The target is the CRISPR type III-B/RAMP module-associated protein Cmr5 from Caldicellulosiruptor.

Target sequence: MNIKSIEQEMAQFCFNEISSYKIKLDKSDELLKFKSDIRRLPAMITNNGLLATLVFFKKSNENVYNIINGWFSNKLQNIDLIEYLTKENYEDLLFKTSEVLKLANWLKRIVEVEIKDVKTTEE

Starting minibinder sequence: NVILSPKEKMILQIVKNAKGIIEQFADDEELKDLFDTEESVKTNDELIDLIQSGKLTLEIAKEQLEKNKDNKFMKAFITMIIMILKN

Folding the sequences together gives this model.
Amino acid sequence: MNIKSIEQEMAQFCFNEISSYKIKLDKSDELLKFKSDIRRLPAMITNNGLLATLVFFKKSNENVYNIINGWFSNKLQNIDLIEYLTKENYEDLLFKTSEVLKLANWLKRIVEVEIKDVKTTEE
Amino acid sequence: NVILSPKEKMILQIVKNAKGIIEQFADDEELKDLFDTEESVKTNDELIDLIQSGKLTLEIAKEQLEKNKDNKFMKAFITMIIMILKN
């Protein structure tokens, strides 16, 4: 018997992913692009819908796409998220959009705390 | 007065959203090569017309994929449309 909150699992997943990419990208311009792209992710989903946003990030910053895809990996038996979503009816797509938007908001909150902008000022 | 199926309405909205993304980033120096903005907008407008007239078929979508094989974003996008049509 497991009593778990999807919200708690989501927060832990997002923290682990941000921590991992912070190390992998290690103070590079790629890390700052990653932070910037994560910060815009919720608004892009809201304004442009889930599927168009996923295709955009899959081509413009695959690191962002891989986090979102990874959240569903176990549930989808490693089927690519875009491929899976093309098989869903519109109502189910809307429910998945809400789930991904919650994920995106967690990512945004965590990246704003965990990844600092480069110090540009002299003391 | 063509009545669109739920699938056709979904594809139509996705095409309109993709056009919006292309236009939003039209002046972005890093994304220029990803989009080919003028041709991509034209392709999306053609897809919109086909959907709204009830004439978008799997074969026509495959023709559009071939025409756009060198456009990374449109190739990925049309591949997604083809996946939706196969359902």

All structures here are computed, and each effect on binding is a judgment drawn from how a prediction rates the interface, with nothing measured.

## Design 1: M80V

Binder M80, on helix 4, lies against target L51, V55, I82 and T86. With M80V, predicted binding is greatly improved over the start, and this design becomes the running best.

Valine touches only target L51, so the gain comes with less contact at this position. A plausible reading is that the long methionine crowds the site, while a compact hydrophobic side chain lets the helix settle more comfortably.

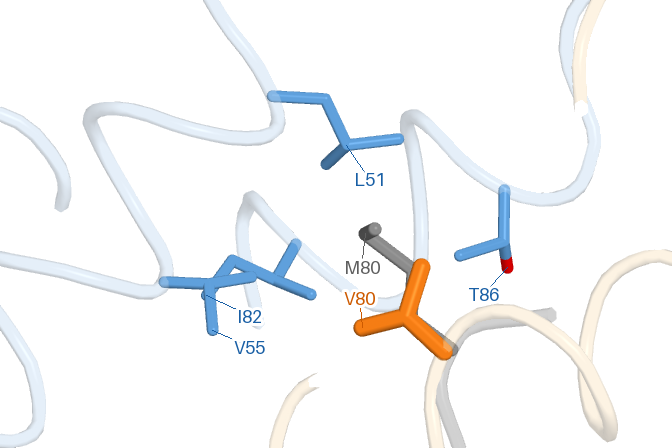
M80V beside target L51, V55, I82 and T86, with the old side chain gray, the new one orange and target residues blue. Here and below, any dashes link polar atoms that lie close in one sampled model; the text follows the consensus of the predictions, so the two can differ.

## Design 2: I21L

On binder helix 1, I21 sits among target M44, N48, A52 and F56. Changing it to leucine leaves predicted binding essentially unchanged, and the running best keeps isoleucine.

Leucine has the same neighbors and adds a backbone hydrogen bond to target N48. Binder Q24 also bonds to that residue, and binder M10 reaches target Y90. Either isomer seems to fill the site, and the added contacts bring no evident benefit.

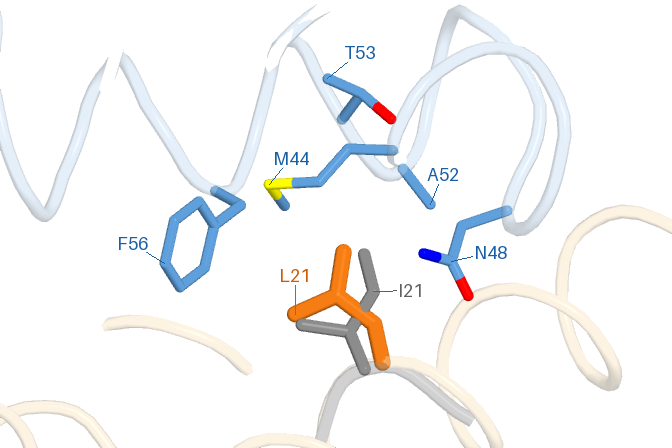
I21L among target M44, N48, A52, T53 and F56.

## Design 3: F77L

Binder F77, on helix 4, only grazes target V55. Replacing it with leucine is computed to be favorable, so F77L joins M80V in the running best.

Leucine makes equally faint contact with target V55, but binder I14 now rests on target A52. The smaller side chain may let the binder's helices seat differently, though the contacts at position 77 do not explain the gain.

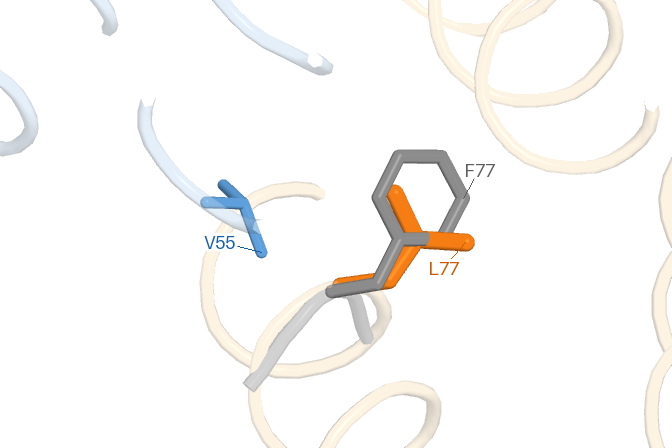
F77L next to target V55.

## Design 4: F25D and N87D

Two binder residues become aspartate. F25, on helix 1, covers target R40, M44 and F56, while the terminal N87 touches target K87 and hydrogen bonds to the backbone of target T86. The design scores far below the running best and is dropped.

D25 forms a salt bridge with target R40 but gives up the ring's packing. D87 stays against target K87 without the hydrogen bond, and binder Q24 gains one to target N48. Lost nonpolar cover may matter, but the two mutations cannot be judged separately.

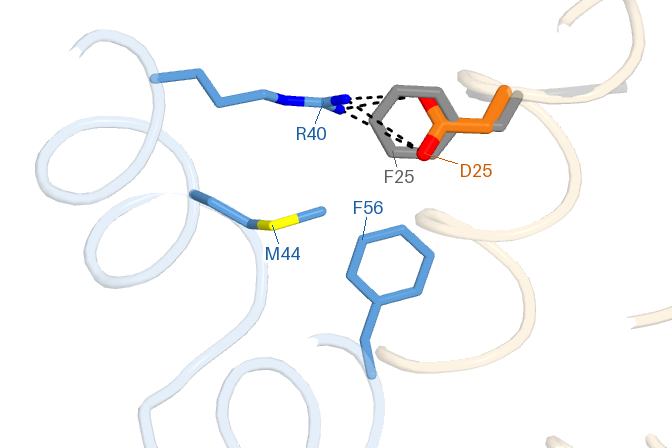
F25D with target R40, M44 and F56.

## Design 5: F35Q

F35 lies in a binder loop, with its ring against target F56. Glutamine here reduces predicted binding, so phenylalanine stays.

Q35 makes no lasting contact with the target. A flexible polar amide is probably a poor replacement for a ring that shields a neighboring aromatic surface from water.

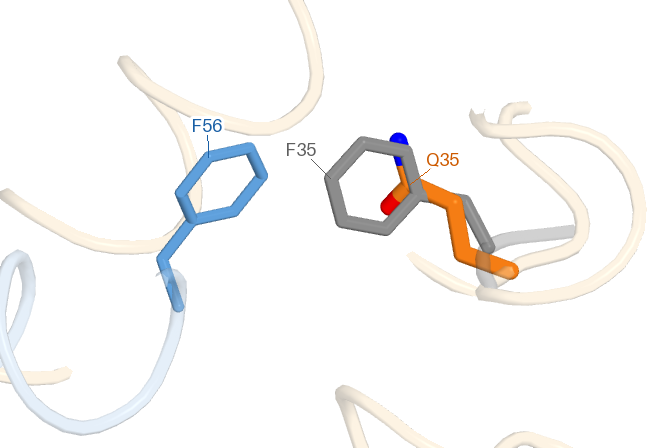
F35Q beside target F56.

## Design 6: I14Y

Binder I14, on helix 1, contacts target L51 and A52 in the running best. I14Y is computed to be strongly unfavorable and is not kept.

The prediction yields no reliable placement for the binder, so there are no new contacts to interpret. One possibility is that tyrosine's hydroxyl finds neither room nor a hydrogen bonding partner in this nonpolar patch.

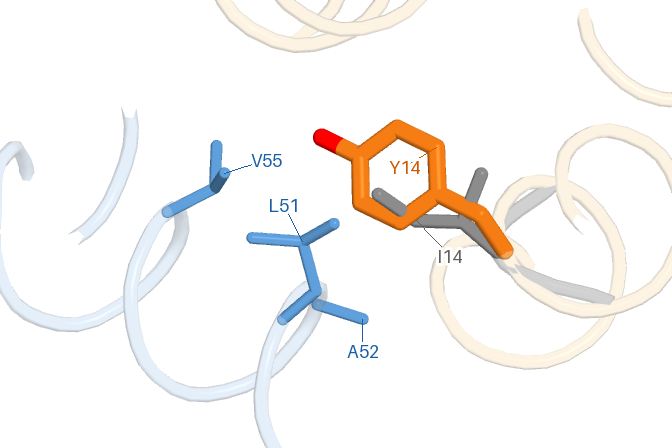
I14Y laid onto the earlier design's pose, with target L51, A52 and V55.

## Design 7: I14F and I84M

Binder I14, against target L51 and A52, now becomes phenylalanine, and binder I84, on helix 4 against target T86, becomes methionine. Predicted binding is improved, and both mutations enter the running best.

F14 keeps the old contacts and extends to target V55, while M84 spans target T86 and L51. Binder M10 picks up target N89, and binder N87 loses its hydrogen bond to target T86. Fuller packing around target L51 is a likely explanation, although neither mutation can take the credit alone. Since a ring fits at position 14 in this design, suspicion falls further on the hydroxyl in I14Y.

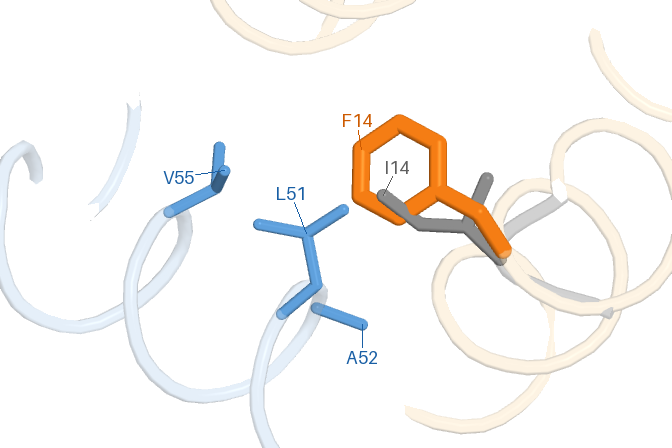
I14F with target L51, A52 and V55.

## Design 8: A76Y

The methyl group of binder A76, on helix 4, rests against target K59. A tyrosine here sharply reduces predicted binding, and alanine is retained.

No dependable bound arrangement emerges. The likely trouble is bulk, since a large rigid ring may not fit where the helix runs close to the target.

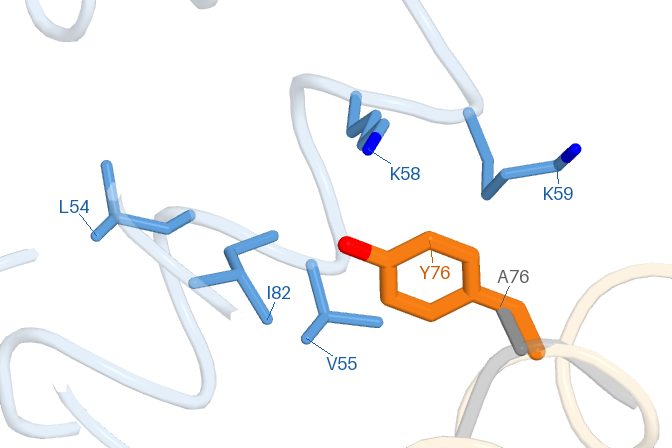
A76Y laid onto the earlier design's pose, near target L54, V55, K58, K59 and I82.

## Design 9: N87Y

In the running best, the binder's last residue, N87, simply leans on target K87. N87Y scores about level with it and is not carried forward.

Tyrosine touches the same lysine, while binder M84 slips off target L51. A chain end probably has enough freedom to accommodate a ring without gaining much from it.

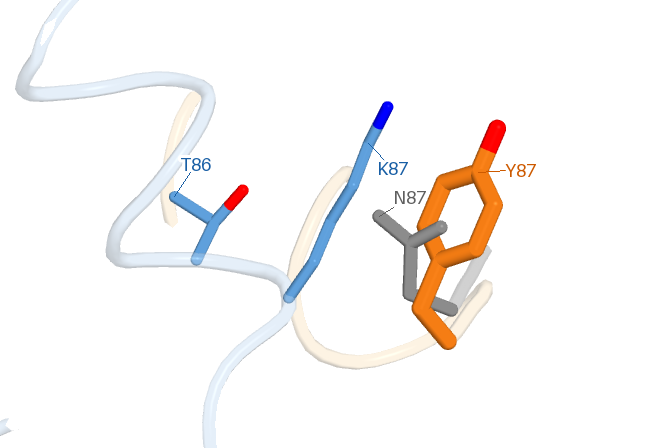
N87Y beside target T86 and K87.

## Design 10: G20I and A76F

Binder G20, on helix 1 and just brushing target N48, becomes isoleucine, while binder A76, against target K59, becomes phenylalanine. The pair is computed to be highly unfavorable, and neither mutation is kept.

The binder cannot be placed with confidence. The resemblance to A76Y suggests that an aromatic ring fits poorly at position 76 even without a hydroxyl, but the added bulk at position 20 could also be responsible.

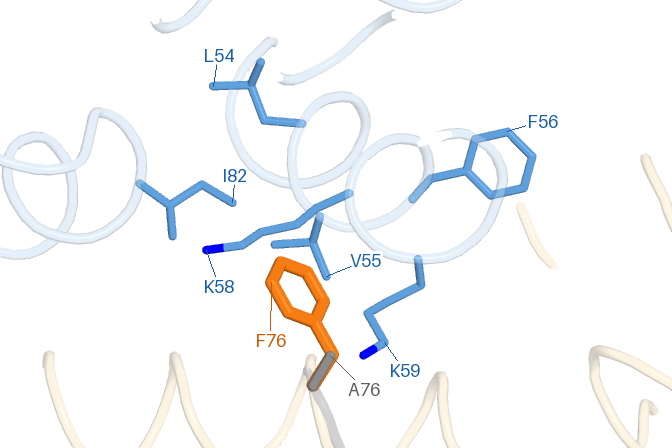
A76F laid onto the earlier design's pose, with target L54, V55, F56, K58, K59 and I82.

## Design 11: M84T

Binder M84 bridges target L51 and T86. With threonine in its place, the design scores far below the running best and is set aside.

The modelled pose is too uncertain to supply contacts. Threonine is shorter, more polar and less suited to a helix than methionine, so it may weaken both the hydrophobic packing and the end of helix 4.

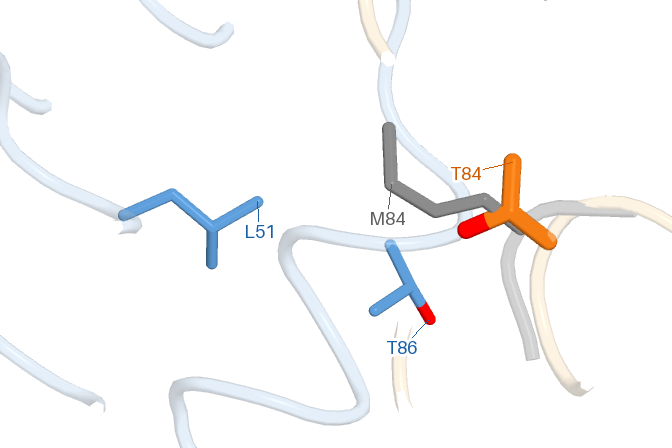
M84T laid onto the earlier design's pose, beside target L51 and T86.

## Design 12: A76L

This mutation puts leucine at binder A76, the neighbor of target K59. Predicted binding is about unchanged, so the running best keeps alanine.

Leucine reaches target V55 and K58 as well as K59, while binder L34 loses touch with target F56. The position evidently accepts more than a methyl group, which suggests that the aromatic variants suffer from the size or rigid shape of their rings.

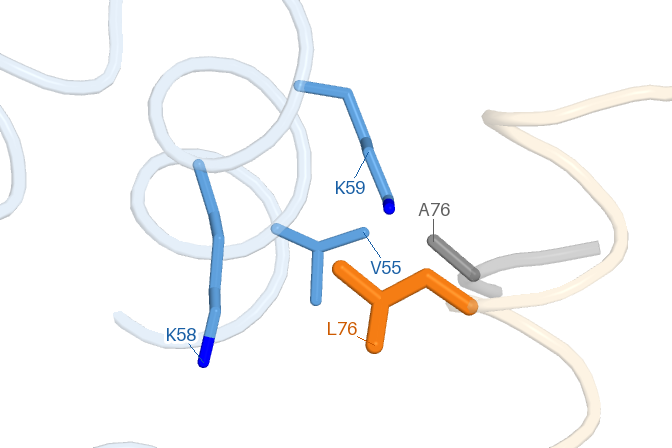
A76L against target V55, K58 and K59.

## Design 13: M84N

Asparagine replaces binder M84 at its contact with target L51 and T86. Predicted binding is greatly reduced, and methionine stays.

As with threonine, no trustworthy pose results. Both isoleucine and methionine support a defined interface here and both short polar residues do not, which points to a need for hydrophobic character at position 84.

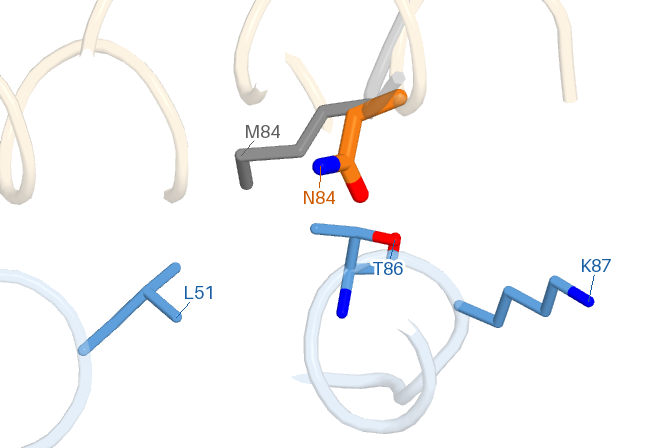
M84N laid onto the earlier design's pose, with target L51, T86 and K87.

## Design 14: F73M

Binder F73, on helix 4, lies over target V55 and F56. F73M is computed to be roughly neutral and is not adopted.

Methionine contacts target F56 and K59, and binder L77 now meets target V55. Binder L34 and F35 both lose contact with target F56. The hydrophobic cluster seems able to redistribute its packing at little net cost.

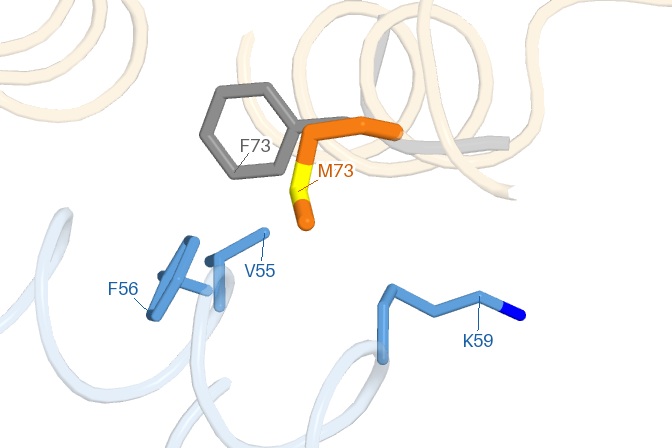
F73M with target V55, F56 and K59.

## Design 15: F25M and F73L

Two binder rings are replaced together: F25, which touches target R40, M44 and F56, and F73, which touches target V55 and F56. The design scores on a par with the running best, which stays as it is.

M25 retains target R40 and F56, and L73 retains target F56. Again binder L77 takes up target V55, while binder F35 parts from target F56. Neither mutated position appears to require an aromatic ring.

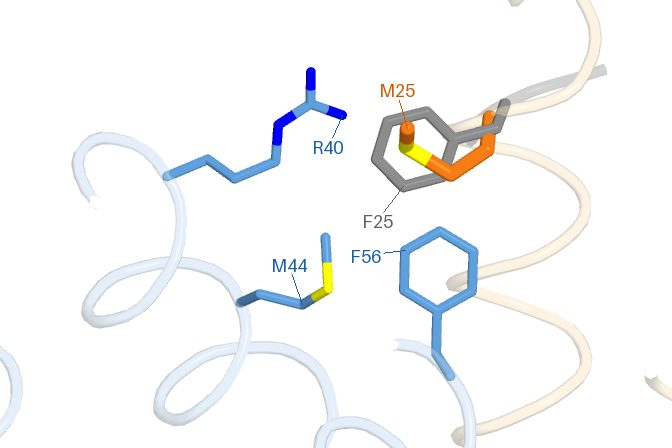
F25M with target R40, M44 and F56.

## Design 16: M83N

Binder M83, on helix 4, touches target T86. Mutating it to asparagine makes no clear difference to predicted binding, and the mutation is not kept.

N83 still meets target T86, as binder V80 now does, while binder M84 loses target L51. The contrast with M84N is useful. Adjacent helix residues point about 100 degrees apart, and position 83 probably faces the rim, where a polar group can stay hydrated.

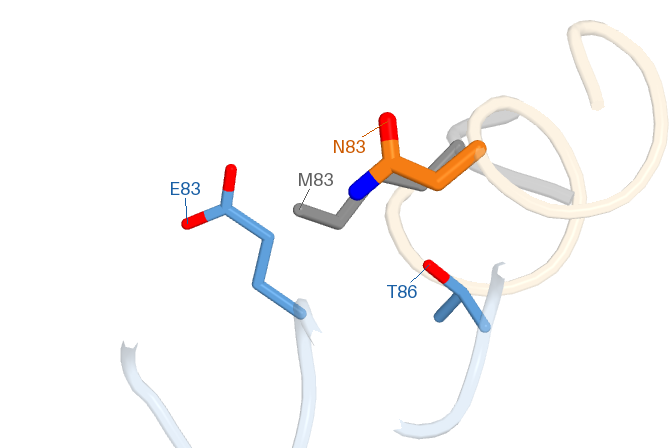
M83N near target E83 and T86.

## Design 17: A18W and V80Y

Binder A18, on helix 1 and in marginal contact with target A52, becomes tryptophan, and binder V80, against target L51, becomes tyrosine. Predicted binding is heavily reduced, so both mutations are dropped.

The binder adopts a different pose. W18 lies on target L51 and A52, while Y80 contacts target G49, L93 and L94 and hydrogen bonds to target T97 and the backbone of target L50. One or both large rings probably cannot fit the original arrangement, so the new contacts may simply reflect a displaced binder.

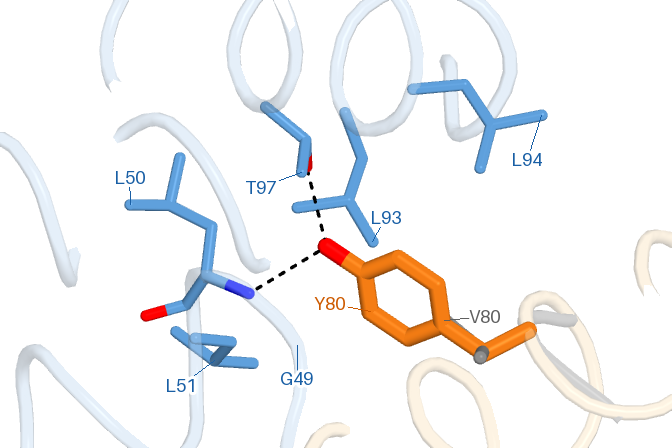
V80Y with the old binder laid onto the new pose, showing target G49, L50, L51, L93, L94 and T97.

## Design 18: Q24H and F25E

On binder helix 1, Q24 skims target N48 and F25 covers target R40, M44 and F56. Changing them to histidine and glutamate leaves predicted binding about the same, and the running best stands.

H24 has no persistent target contact. E25 forms a salt bridge with target R40 and still touches target F56. Binder L77 gains target V55, and binder F35 loses target F56. Glutamate's extra methylene may preserve packing that aspartate cannot, though the two are tested with different partner mutations and in different backgrounds.

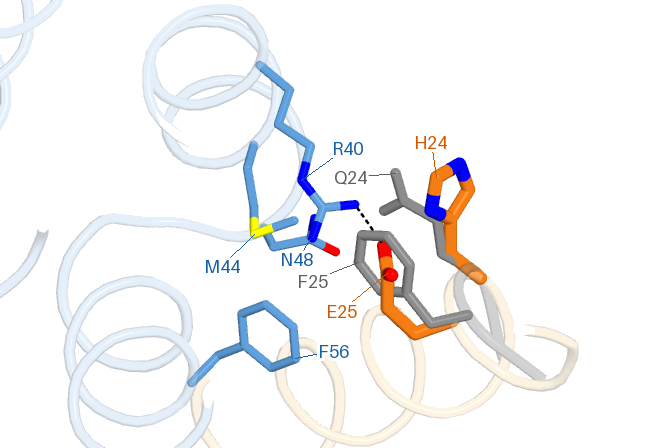
F25E and Q24H with target R40, M44, N48 and F56.

## The overall best and what the target wants

Design 7 is the overall best. It carries I14F, F77L, M80V and I84M, scores far above the start and has a confidently predicted interface.

Final sequence: NVILSPKEKMILQFVKNAKGIIEQFADDEELKDLFDTEESVKTNDELIDLIQSGKLTLEIAKEQLEKNKDNKFMKALITVIIMMLKN

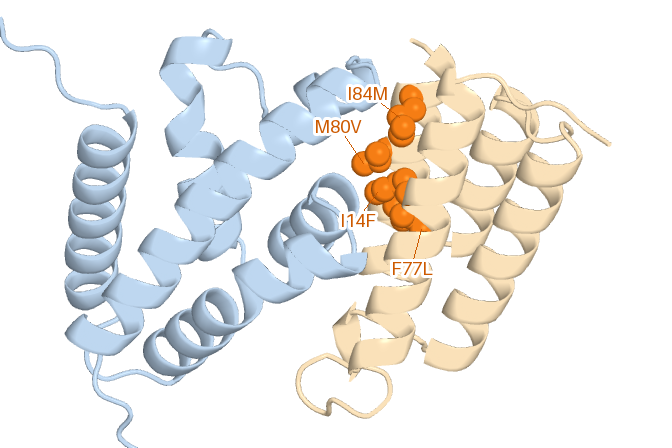
The whole final complex, with the target pale blue, the binder pale orange and side chains that differ from the start as orange spheres.

The predictions favor a mostly hydrophobic binder face fitted to target L51, A52, V55 and F56. Binder F14, V80 and M84 gather around target L51, while binder I21, F25, L31, L34, F35 and F73 surround target F56. Binder N17 adds a hydrogen bond to the backbone of target N48, though no mutation tests its value.

Around target L51, the favored binder residues are a compact valine at 80 and phenylalanine at 14 together with methionine at 84. Leucine is preferred to phenylalanine at 77, and phenylalanine to glutamine at 35. Other binder positions are more forgiving: 21 accepts leucine, 73 methionine or leucine, 76 alanine or leucine, 83 asparagine and 87 tyrosine. In the combinations tried, position 25 tolerates side chains that reach both target R40 and F56.

The predictions argue against tyrosine at binder position 14, short polar residues at 84 and aromatic rings at 76, as well as the pairs F25D with N87D and A18W with V80Y. They favor side chains that suit the available space, and extra contacts or hydrogen bonds alone do not reliably improve predicted binding.